Candidate replacements in a helical minibinder against an HPr-like phosphotransferase protein

The target is an HPr-related protein of the bacterial phosphotransferase system, from Eubacteriales, and may be one domain of a longer chain: MKTLTARIKVPEGLHVKPASKIFMEARKYGCRITAFGSERQADCKNIMELLSLEAAFGEELRFEFDGAGEEKAREAFKLLLRET
The binder is a 93-residue minibinder, and the first parent sequence is: LEEEIEEIERIVARLERKAVYVIKDEDARANIFVILGQAEDALRRIRRANRKGGSSSSRKRSRKLLRKIIDIVDFLESMLEDAKKALRRAKAA

Computed backbone of the complex, before any changes:
């Protein structure tokens, strides 16, 4: 299992557009990818769960990558989340 | 609420058809179908909760979920329109 912490840099928060980017990246990997917010967690392969995090600008999310390709997925998310 | 669900279901069906014509990349099209399927699953949950009369908390959760589904549908419609324009540009070149 690998982990990554990233802060929401998009002013509107984790809205549909940034959530869809996370969703699409997660689908590239076979591992389980889970995002943890302040009150909820989300399967990153489920767009409805990602939106339900309701993560705001500046909020820190913790990601867990568990399974096949977990290190590659973590590195991809590190790059993706730097730009969001 | 049931009228809103039915309207959104019609839009989802339309977007599924549009994705077939507009999105040529199989992986991208599959992602759109997964998103639309997840939205449909959420609509079924809202309909089921509303049919049983639900608690105040359940209704609040249902309305929040419906708003998120609407946002997804709006986003996908815009994305498919952009992809259609890109397809026209590629054919013209």
């Amino acid at each position: 299992m690998k982990t990554l912490t990233a802060r929401i840099k998009v002013p509107e928060g984790l809205h549909v557009k940034p959530a869809s980017k996370i969703f699409m990246e997660a689908r590239k990997y076979g591992c389980r990818i889970t995002a943890f917010g302040s009150e909820r967690q989300a399967d990153c392969k489920n767009i409805m769960e990602l939106l339900s995090l309701e993560a705001a600008f500046g909020e820190e999310l913790r990601f867990e990558f568990d399974g096949a390709g977990e290190e590659k997925a973590r590195e991809a998310f590190k790059l993706l989340l730097r730009e969001t | 609420l049931e009228e809103e669900i039915e309207e959104i279901e019609r839009i989802v069906a339309r977007l599924e058809r549009k994705a077939v014509y507009v999105i040529k990349d199989e992986d991208a099209r599959a992602n759109i179908f997964v998103i639309l399927g997840q939205a449909e699953d959420a609509l079924r949950r809202i309909r089921r909760a509303n049919r049983k009369g639900g608690s105040s908390s359940s209704r609040k959760r249902s309305r929040k979920l419906l708003r998120k589904i609407i946002d997804i549908v709006d986003f996908l419609e815009s994305m498919l329109e952009d992809a259609k324009k890109a397809l026209r540009r590629a054919k013209a070149a």

The structures and the verdicts on binding described here are all computed, and no experiment stands behind any of them. The parent sequence is always the best design so far, and a candidate takes its place only if it is predicted to bind better.

The binder covers a mostly greasy patch on the target. Val16, Lys17, Ser20, Phe23, Met24, Arg27, Ile47, Met48, Leu51 and Ser52 lie in target helices, while Arg40, Lys45, Asn46 and Glu54 lie in loops. The binder meets this patch with its second and third helices. On helix 2, Asn31 and Val34 sit over target Phe23 and Arg27, Ile35 reaches Phe23 and Ile47, and the side chain of Gln38 hydrogen-bonds to the target backbone at Lys45 and Ile47. On helix 3, Lys64 and Lys68 form salt bridges with target Glu54, Leu65 and Ile69 rest on Met48, Ile72 fills the space among Val16, Ile47, Met48 and Leu51, and Phe75 covers Val16, Lys17 and Ser20.

The first candidate combines Gln38 to Arg, Ile72 to Val and Phe75 to Arg. In the parent sequence these residues supply the backbone hydrogen bonds, the central greasy contact and the cover over target Val16, Lys17 and Ser20. The predicted interaction between the target and this triple variant suffers badly, so the parent sequence stays. The model cannot place the variant with confidence, so its new contacts can't be read. One likely problem is that Arg75 would bring a positive charge towards target Lys17, though three replacements arrived together.

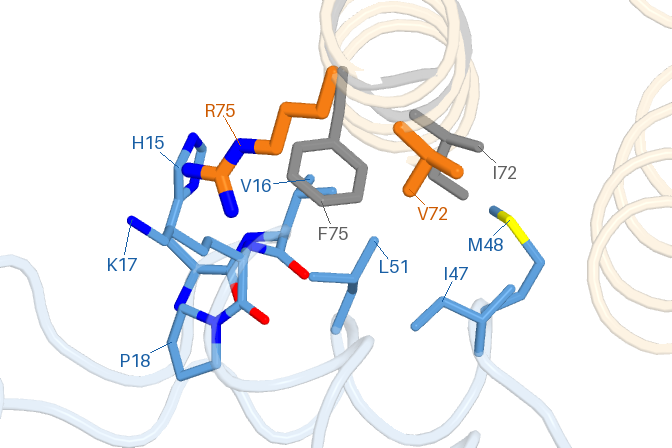
Phe75 to Arg and Ile72 to Val, laid onto the earlier design's pose, with the old side chains in gray, the new ones in orange and target residues including Val16, Lys17, Met48 and Leu51 in blue. In every panel, a dashed line is a polar contact in that particular model; the text follows the consensus of the predictions, so the two can differ.

The next candidate carries Val34 to Leu and Gln38 to Tyr. Val34 touches target Phe23 and Arg27, and Gln38 holds the backbone of Lys45 and Ile47 while resting on Asn46. Here's what the pair does to this binder: it lowers the predicted affinity by a large margin, and the parent sequence is kept. Again the predicted placement is too uncertain to give contacts. Tyr38 is bulky and aromatic where Gln38 was slim and amide-bearing, which may cost the backbone hydrogen bonds, but Leu34 can't be cleared of blame.

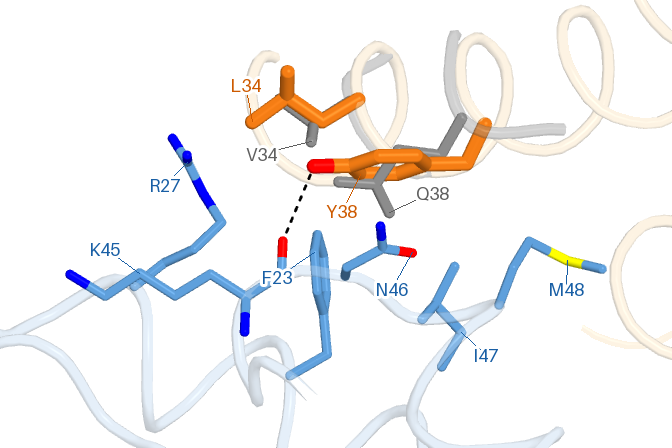
Gln38 to Tyr and Val34 to Leu, shown with target residues including Phe23, Arg27, Lys45 and Ile47.

Now Val34 to Thr, Gln38 to Phe and Phe75 to Lys are tried together, touching the same Phe23 and Arg27 contact, the same backbone hydrogen bonds and the same cover over Val16, Lys17 and Ser20. Logged as a triple replacement, it comes out with a predicted affinity for the target that is much worsened, and it is dropped. No reliable pose emerges. Phe38 has no polar group in its side chain to hydrogen-bond with the target backbone, which probably hurts, though the other two changes may matter as much.

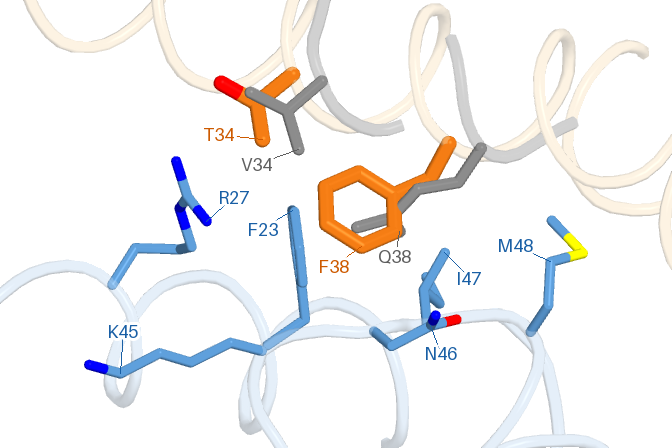
Gln38 to Phe and Val34 to Thr, shown with target residues including Phe23, Arg27, Lys45 and Ile47.

Lys64 to Arg and Lys68 to Ile come next. Both lysines pair with target Glu54, and Lys68 also lies against Leu51. This double replacement is worth a look, because it is predicted to improve binding to the target, and it becomes the parent sequence. Arg64 keeps the salt bridge with Glu54 and adds a side-chain hydrogen bond to the backbone of Ser52, despite sitting near the like charge of Arg40. Ile68 gives up its salt bridge and instead touches Met48 and Leu51, while Leu65 loses its firm contact with Met48. A greasy side chain probably suits these two greasy target residues better than a lysine does, but the two changes aren't separated.

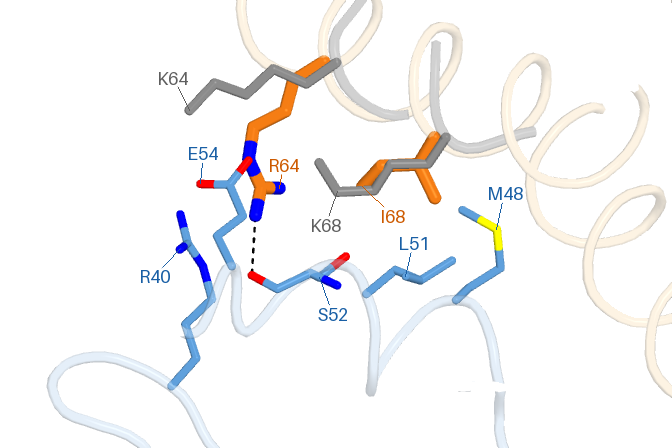
Lys68 to Ile and Lys64 to Arg, shown with target residues Arg40, Met48, Leu51, Ser52 and Glu54.

The following candidate has Val34 to Ile, Gln38 to Ser and Ala39 to Pro. Ala39, on helix 2, only grazes target Met48; the other two hold their usual contacts. Here's the takeaway for this trio: predicted binding deteriorates sharply, and the parent sequence stands. Ile34 still covers Phe23 and Arg27, and Pro39 gains contact with Met48, as does Leu65. But Ser38 merely brushes Asn46, Ile47 and Met48, and Asn31 loses its contacts with Phe23 and Arg27. Proline fits poorly inside a helix, which may explain part of the damage.

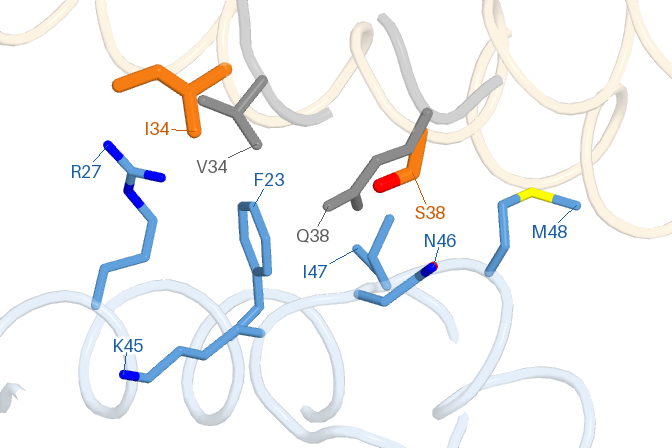
Gln38 to Ser and Val34 to Ile, shown with target residues including Phe23, Arg27, Lys45 and Ile47.

Asn31 to Ile, Val34 to Gln and Leu65 to Ser form the next set. Asn31 lies over target Phe23, Met24 and Arg27 and hydrogen-bonds to Arg27, while Leu65 now makes only light contact with Met48 and Ser52. The modelled interaction between the target and this variant suffers, and it isn't carried forward. Ile31 keeps the packing but not the hydrogen bond. Gln34 makes its own hydrogen bond to Arg27 and stays on Phe23, Gln38 gains contact with Ile47, and Ser65 still grazes Met48. The contacts are largely preserved, so they don't clearly explain the loss.

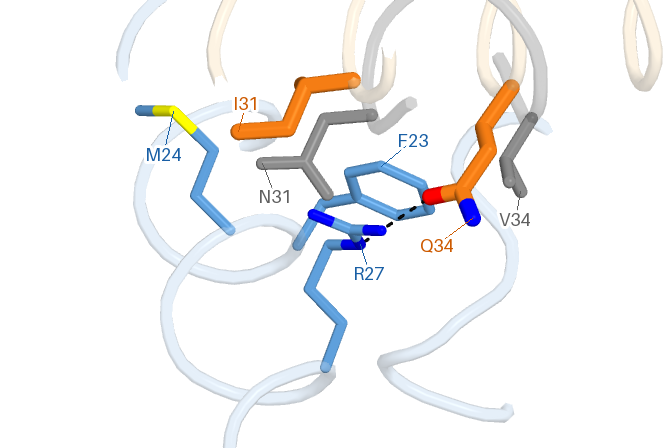
Asn31 to Ile and Val34 to Gln, shown with target residues Phe23, Met24 and Arg27.

The next candidate brings Asn31 to Phe, Ala39 to Ser and Leu65 to Arg, at the same Arg27 contact and at two positions that only graze the target. Here's what they do to this binder: together they lower its predicted affinity greatly, and the parent sequence is unchanged. Phe31 stays on Met24 and Arg27 but loses Phe23 and the hydrogen bond. Ser39 has no lasting contact, and Arg65 only skims Met48. Losing the polar link to Arg27 may contribute, with the usual caution about a triple change.

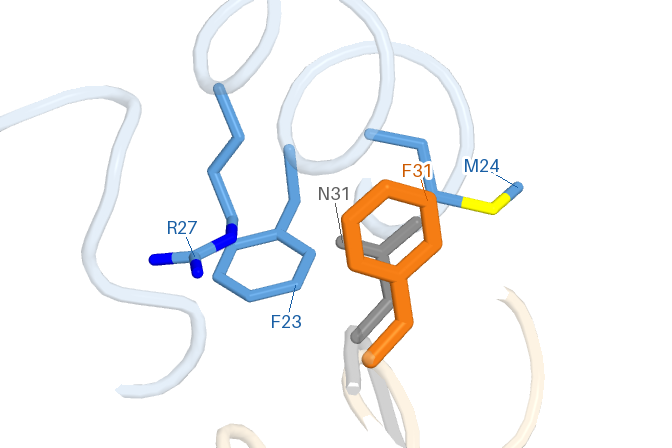
Asn31 to Phe, shown with target residues Phe23, Met24 and Arg27.

Ile68 to Lys and Ile69 to Phe follow. Ile68 covers target Met48 and Leu51, and Ile69 sits on Met48. Logged as a pair, they leave the predicted affinity for the target much worsened, and they are set aside. Lys68 regains a salt bridge with Glu54 and still touches Leu51, and Asp71 picks up Val16. Against that, Phe69 hardly meets Met48, Asn31 loses Phe23, and Arg64 loses its hydrogen bond to the Ser52 backbone. The weakened greasy cover over Met48 is a plausible cause.

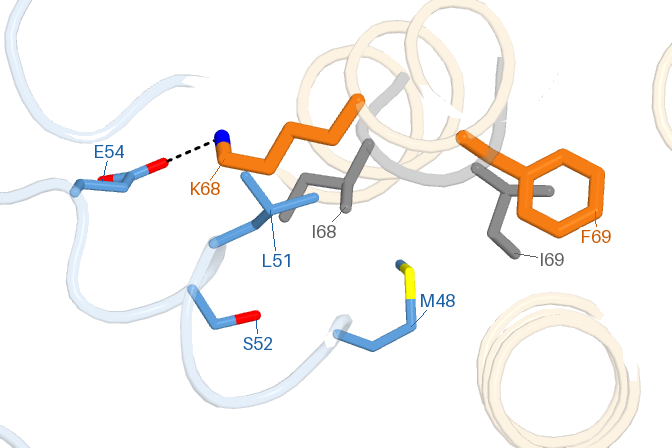
Ile68 to Lys and Ile69 to Phe, shown with target residues Met48, Leu51, Ser52 and Glu54.

Then come Asn31 to Ser, Leu65 to His and Ile68 to Val, at the Phe23, Met24 and Arg27 contact, the light touch on Met48 and Ser52, and the cover over Met48 and Leu51. This set is worth a look, because it is predicted to impair binding to the target severely; the parent sequence remains. Ser31 keeps its hydrogen bond to Arg27 but loses Phe23 and Met24, probably because it is smaller. His65 and Val68 keep their contacts, while Val34 loses Arg27 and Arg64 loses the Ser52 backbone.

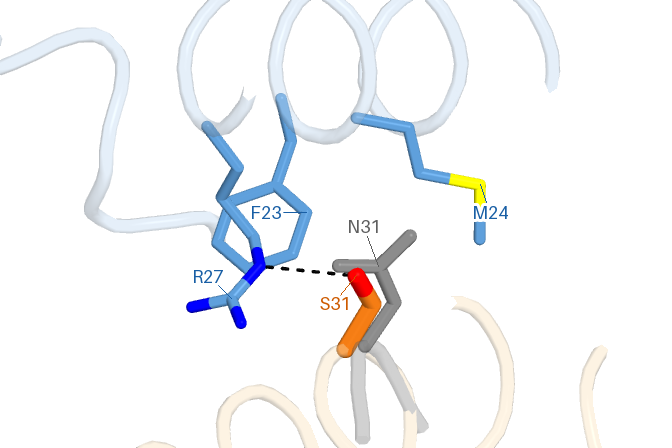
Asn31 to Ser, shown with target residues Phe23, Met24 and Arg27.

Val34 to Gln, Ile35 to Leu and Gln38 to Ser alter three helix 2 positions at once: the contact with target Phe23 and Arg27, the one with Phe23 and Ile47, and the backbone hydrogen bonds. Here's the takeaway for this combination: binding is expected to deteriorate by a wide margin, and nothing is carried forward. The model offers no trustworthy placement, so the contacts are silent. Serine is shorter than glutamine and may not reach the loop backbone, but the fault could lie in any of the three.

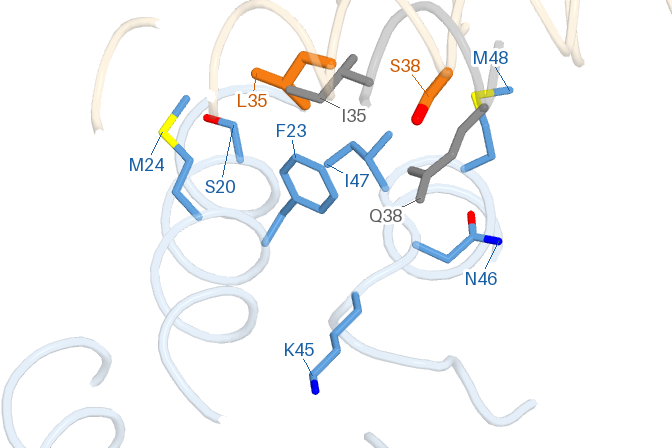
Gln38 to Ser and Ile35 to Leu, shown with target residues including Ser20, Phe23, Met24, Lys45 and Ile47.

The next candidate has Leu65 to Phe and Ile68 to Leu. Leu65 lightly touches target Met48 and Ser52, and Ile68 covers Met48 and Leu51. The predicted interaction between the target and this double variant suffers, so the parent sequence holds its place. Both new side chains touch the same target residues as the old ones, and the contacts give no explanation.

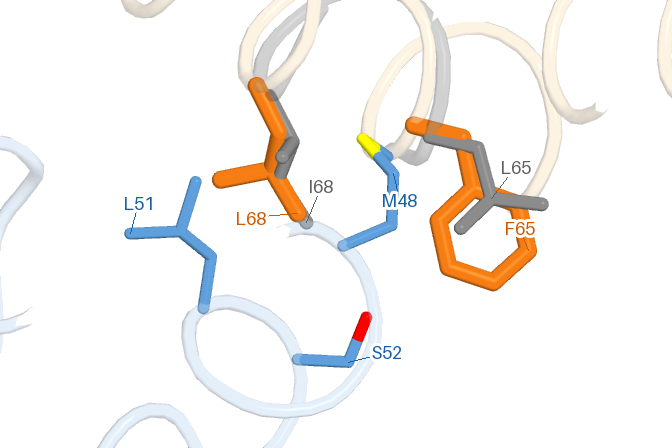
Ile68 to Leu and Leu65 to Phe, shown with target residues Met48, Leu51 and Ser52.

Leu65 to Arg, Asp71 to Glu and Phe75 to Leu are next. Leu65 and Asp71 make only light contact, the latter with target Val16, while Phe75 covers Val16 and Lys17. Here's what the trio does to this binder: it lowers the computed affinity, and it is not kept. Glu71 meets Val16 more firmly and Arg65 still grazes Met48 and Ser52, but Leu75 keeps only Val16, and Asn31 loses Phe23. The smaller, non-aromatic Leu75 probably covers less of the target.

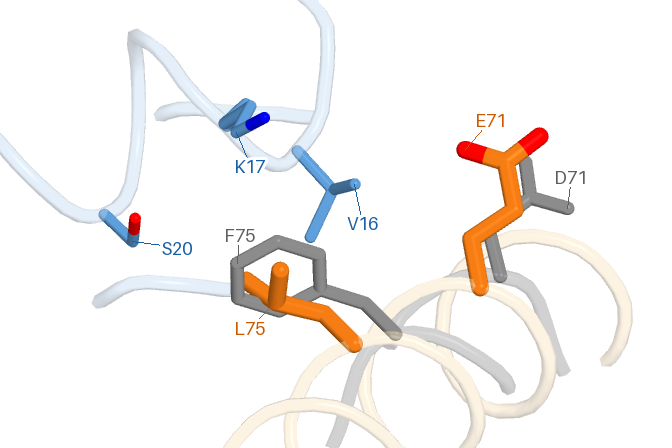
Phe75 to Leu and Asp71 to Glu, shown with target residues Val16, Lys17 and Ser20.

Gln38 to Glu and Arg64 to Glu come together, at the backbone hydrogen bonds to target Lys45 and Ile47 and at the salt bridge with Glu54. Logged as a pair, they give a predicted affinity for the target that is far worse, and the parent sequence stays. Glu38 keeps Asn46 and the Ile47 backbone but loses that of Lys45. Glu64 makes no lasting contact, Arg61 moves near the like charge of Arg40, and Ile72 loses Ile47. Glu64 would face target Glu54 with the same charge, a likely source of trouble.

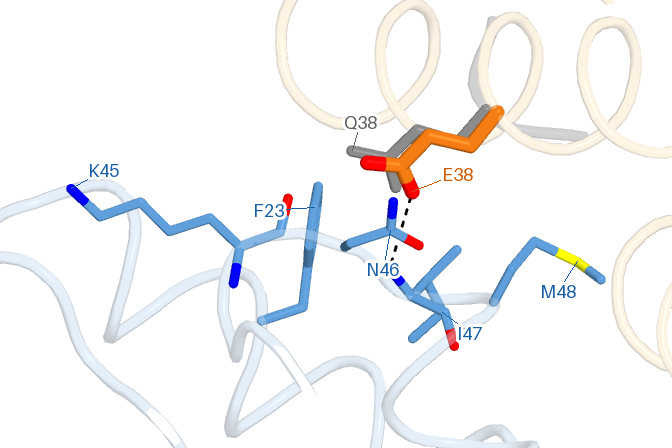
Gln38 to Glu, shown with target residues including Phe23, Lys45, Asn46 and Ile47.

The next set is Ile8 to Leu, Lys24 to Arg and Ile35 to Met. Ile8, on helix 1, and Lys24, in a loop, don't touch the target; Ile35 sits on target Phe23 and Ile47. The set is worth a look, because it is predicted to improve binding to the target, and it becomes the parent sequence. Leu8 and Arg24 still touch nothing, while Met35 keeps the old contacts and adds Ser20 and Met24. Ile72 gains Met48, and Asn31 loses Phe23. Methionine's longer side chain probably accounts for the wider contact, although the two distant changes can't be ruled out as contributors.

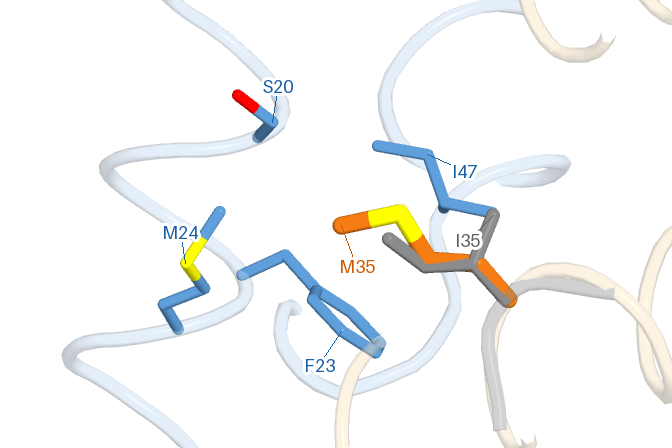
Ile35 to Met, shown with target residues Ser20, Phe23, Met24 and Ile47.

Asp27 to Arg, Asp71 to Ala and Phe75 to Tyr follow. Asp27 doesn't touch the target, Asp71 grazes Val16, and Phe75 covers Val16, Lys17 and Ser20. Here's the takeaway for this trio: predicted binding holds about steady, and the parent sequence is retained. Tyr75 keeps Val16 and Lys17 and hydrogen-bonds to Ser20, Ala71 still grazes Val16, and Met35 loses Met24. Tyrosine stays aromatic while adding a polar group, which may be why the change is tolerated.

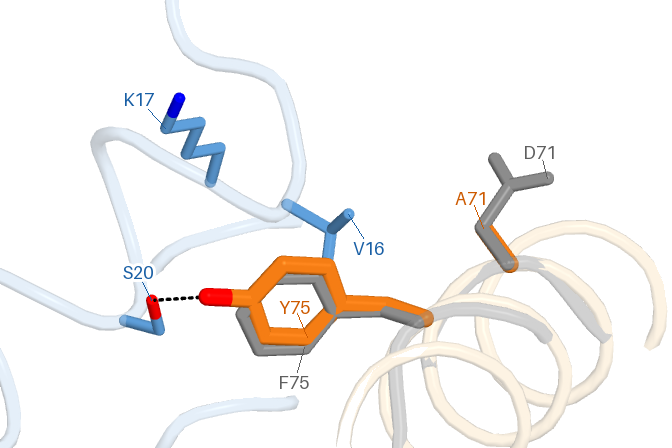
Phe75 to Tyr and Asp71 to Ala, shown with target residues Val16, Lys17 and Ser20.

Ile72 to Val is now paired with Phe75 to Tyr, at the contact with target Ile47, Met48 and Leu51 and at the cover over Val16, Lys17 and Ser20. The interaction between the target and this variant is predicted to be more or less unaffected, and the parent sequence stays. Tyr75 keeps all its contacts and adds a hydrogen bond to Ser20. Val72, being smaller, only lightly touches its neighbours, and Met35 again loses Met24. A gain at one position may offset a loss at the other.

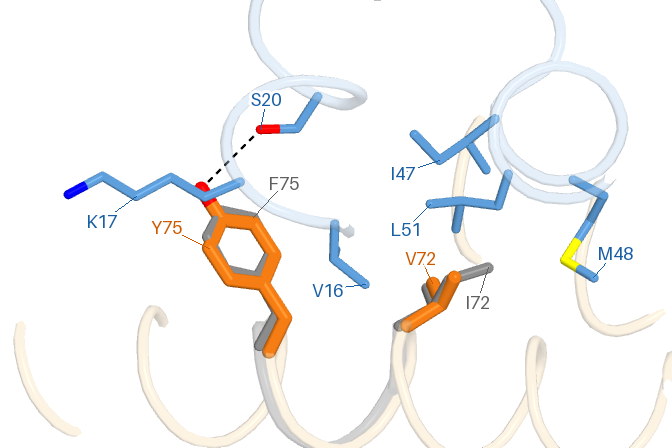
Phe75 to Tyr and Ile72 to Val, shown with target residues including Val16, Lys17, Ser20, Met48 and Leu51.

The last candidate joins Asn31 to Asp, Gln38 to Glu and Ile68 to Asp. Asn31 touches target Met24 and Arg27, Gln38 holds the loop backbone, and Ile68 covers Met48, Leu51 and Ser52. Here's what the three acids do to this binder: they lower its predicted affinity, and the parent sequence survives. Asp31 gains a salt bridge with Arg27, and Glu38 keeps Asn46 and the Ile47 backbone but loses that of Lys45. Asp68 retains only Leu51, Asp71 gains Val16, and Met35 loses Met24. A charged residue at 68 probably suits that greasy surface poorly.

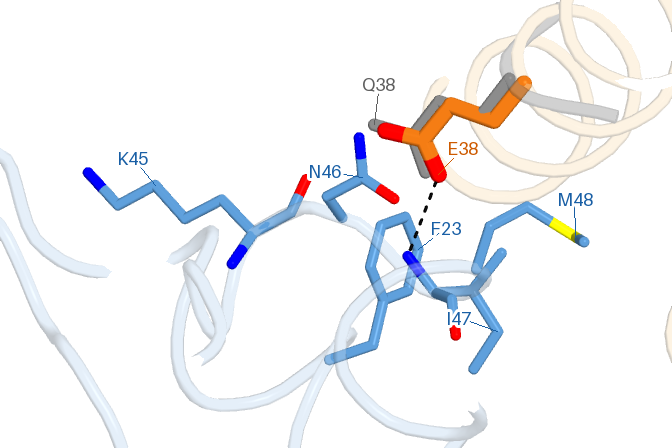
Gln38 to Glu, shown with target residues including Phe23, Lys45, Asn46 and Ile47.

The best design overall is therefore the parent sequence that carries Leu8, Arg24, Met35, Arg64 and Ile68: LEEEIEELERIVARLERKAVYVIRDEDARANIFVMLGQAEDALRRIRRANRKGGSSSSRKRSRRLLRIIIDIVDFLESMLEDAKKALRRAKAA

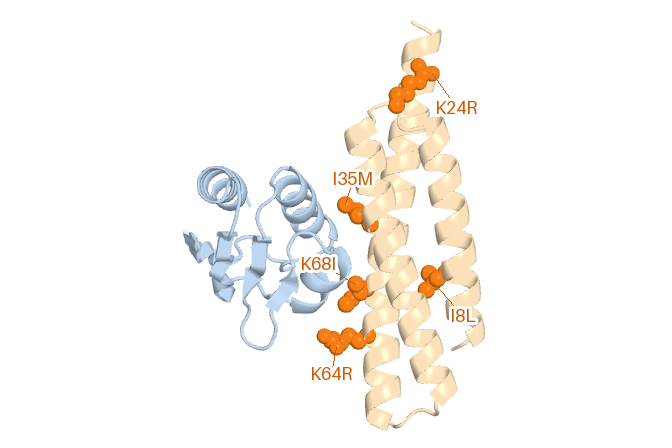
The whole final complex, with the target in pale blue, the binder in pale orange and the side chains that differ from the start as orange spheres.

What this target wants, as far as the predictions go, is a greasy core with a few well-placed polar contacts. Over target Met48 and Leu51, they favor isoleucine at binder position 68; lysine, aspartate, valine and leucine there all appear in weaker candidates, though always with other changes. Methionine at 35 is favored for spreading over Ser20, Phe23, Met24 and Ile47. Position 75 wants an aromatic ring: phenylalanine and tyrosine come out about level, while arginine, lysine and leucine appear only in losing sets. Valine at 72 is tolerated alongside Tyr75, despite its lighter contact.

The polar positions are more particular. Gln38 reaches the backbone of target Lys45 and Ile47, and every candidate that replaces it is predicted to do worse, so it is best left alone. Asn31 pairs with Arg27, and none of its four substitutes appears in a better design. Arg64 suits the acidic Glu54, where a glutamate is best avoided. Val34 is also safest kept, as is Ala39, where proline risks disturbing the helix. Since nearly all these lessons come from combined replacements, they are leads to test one at a time.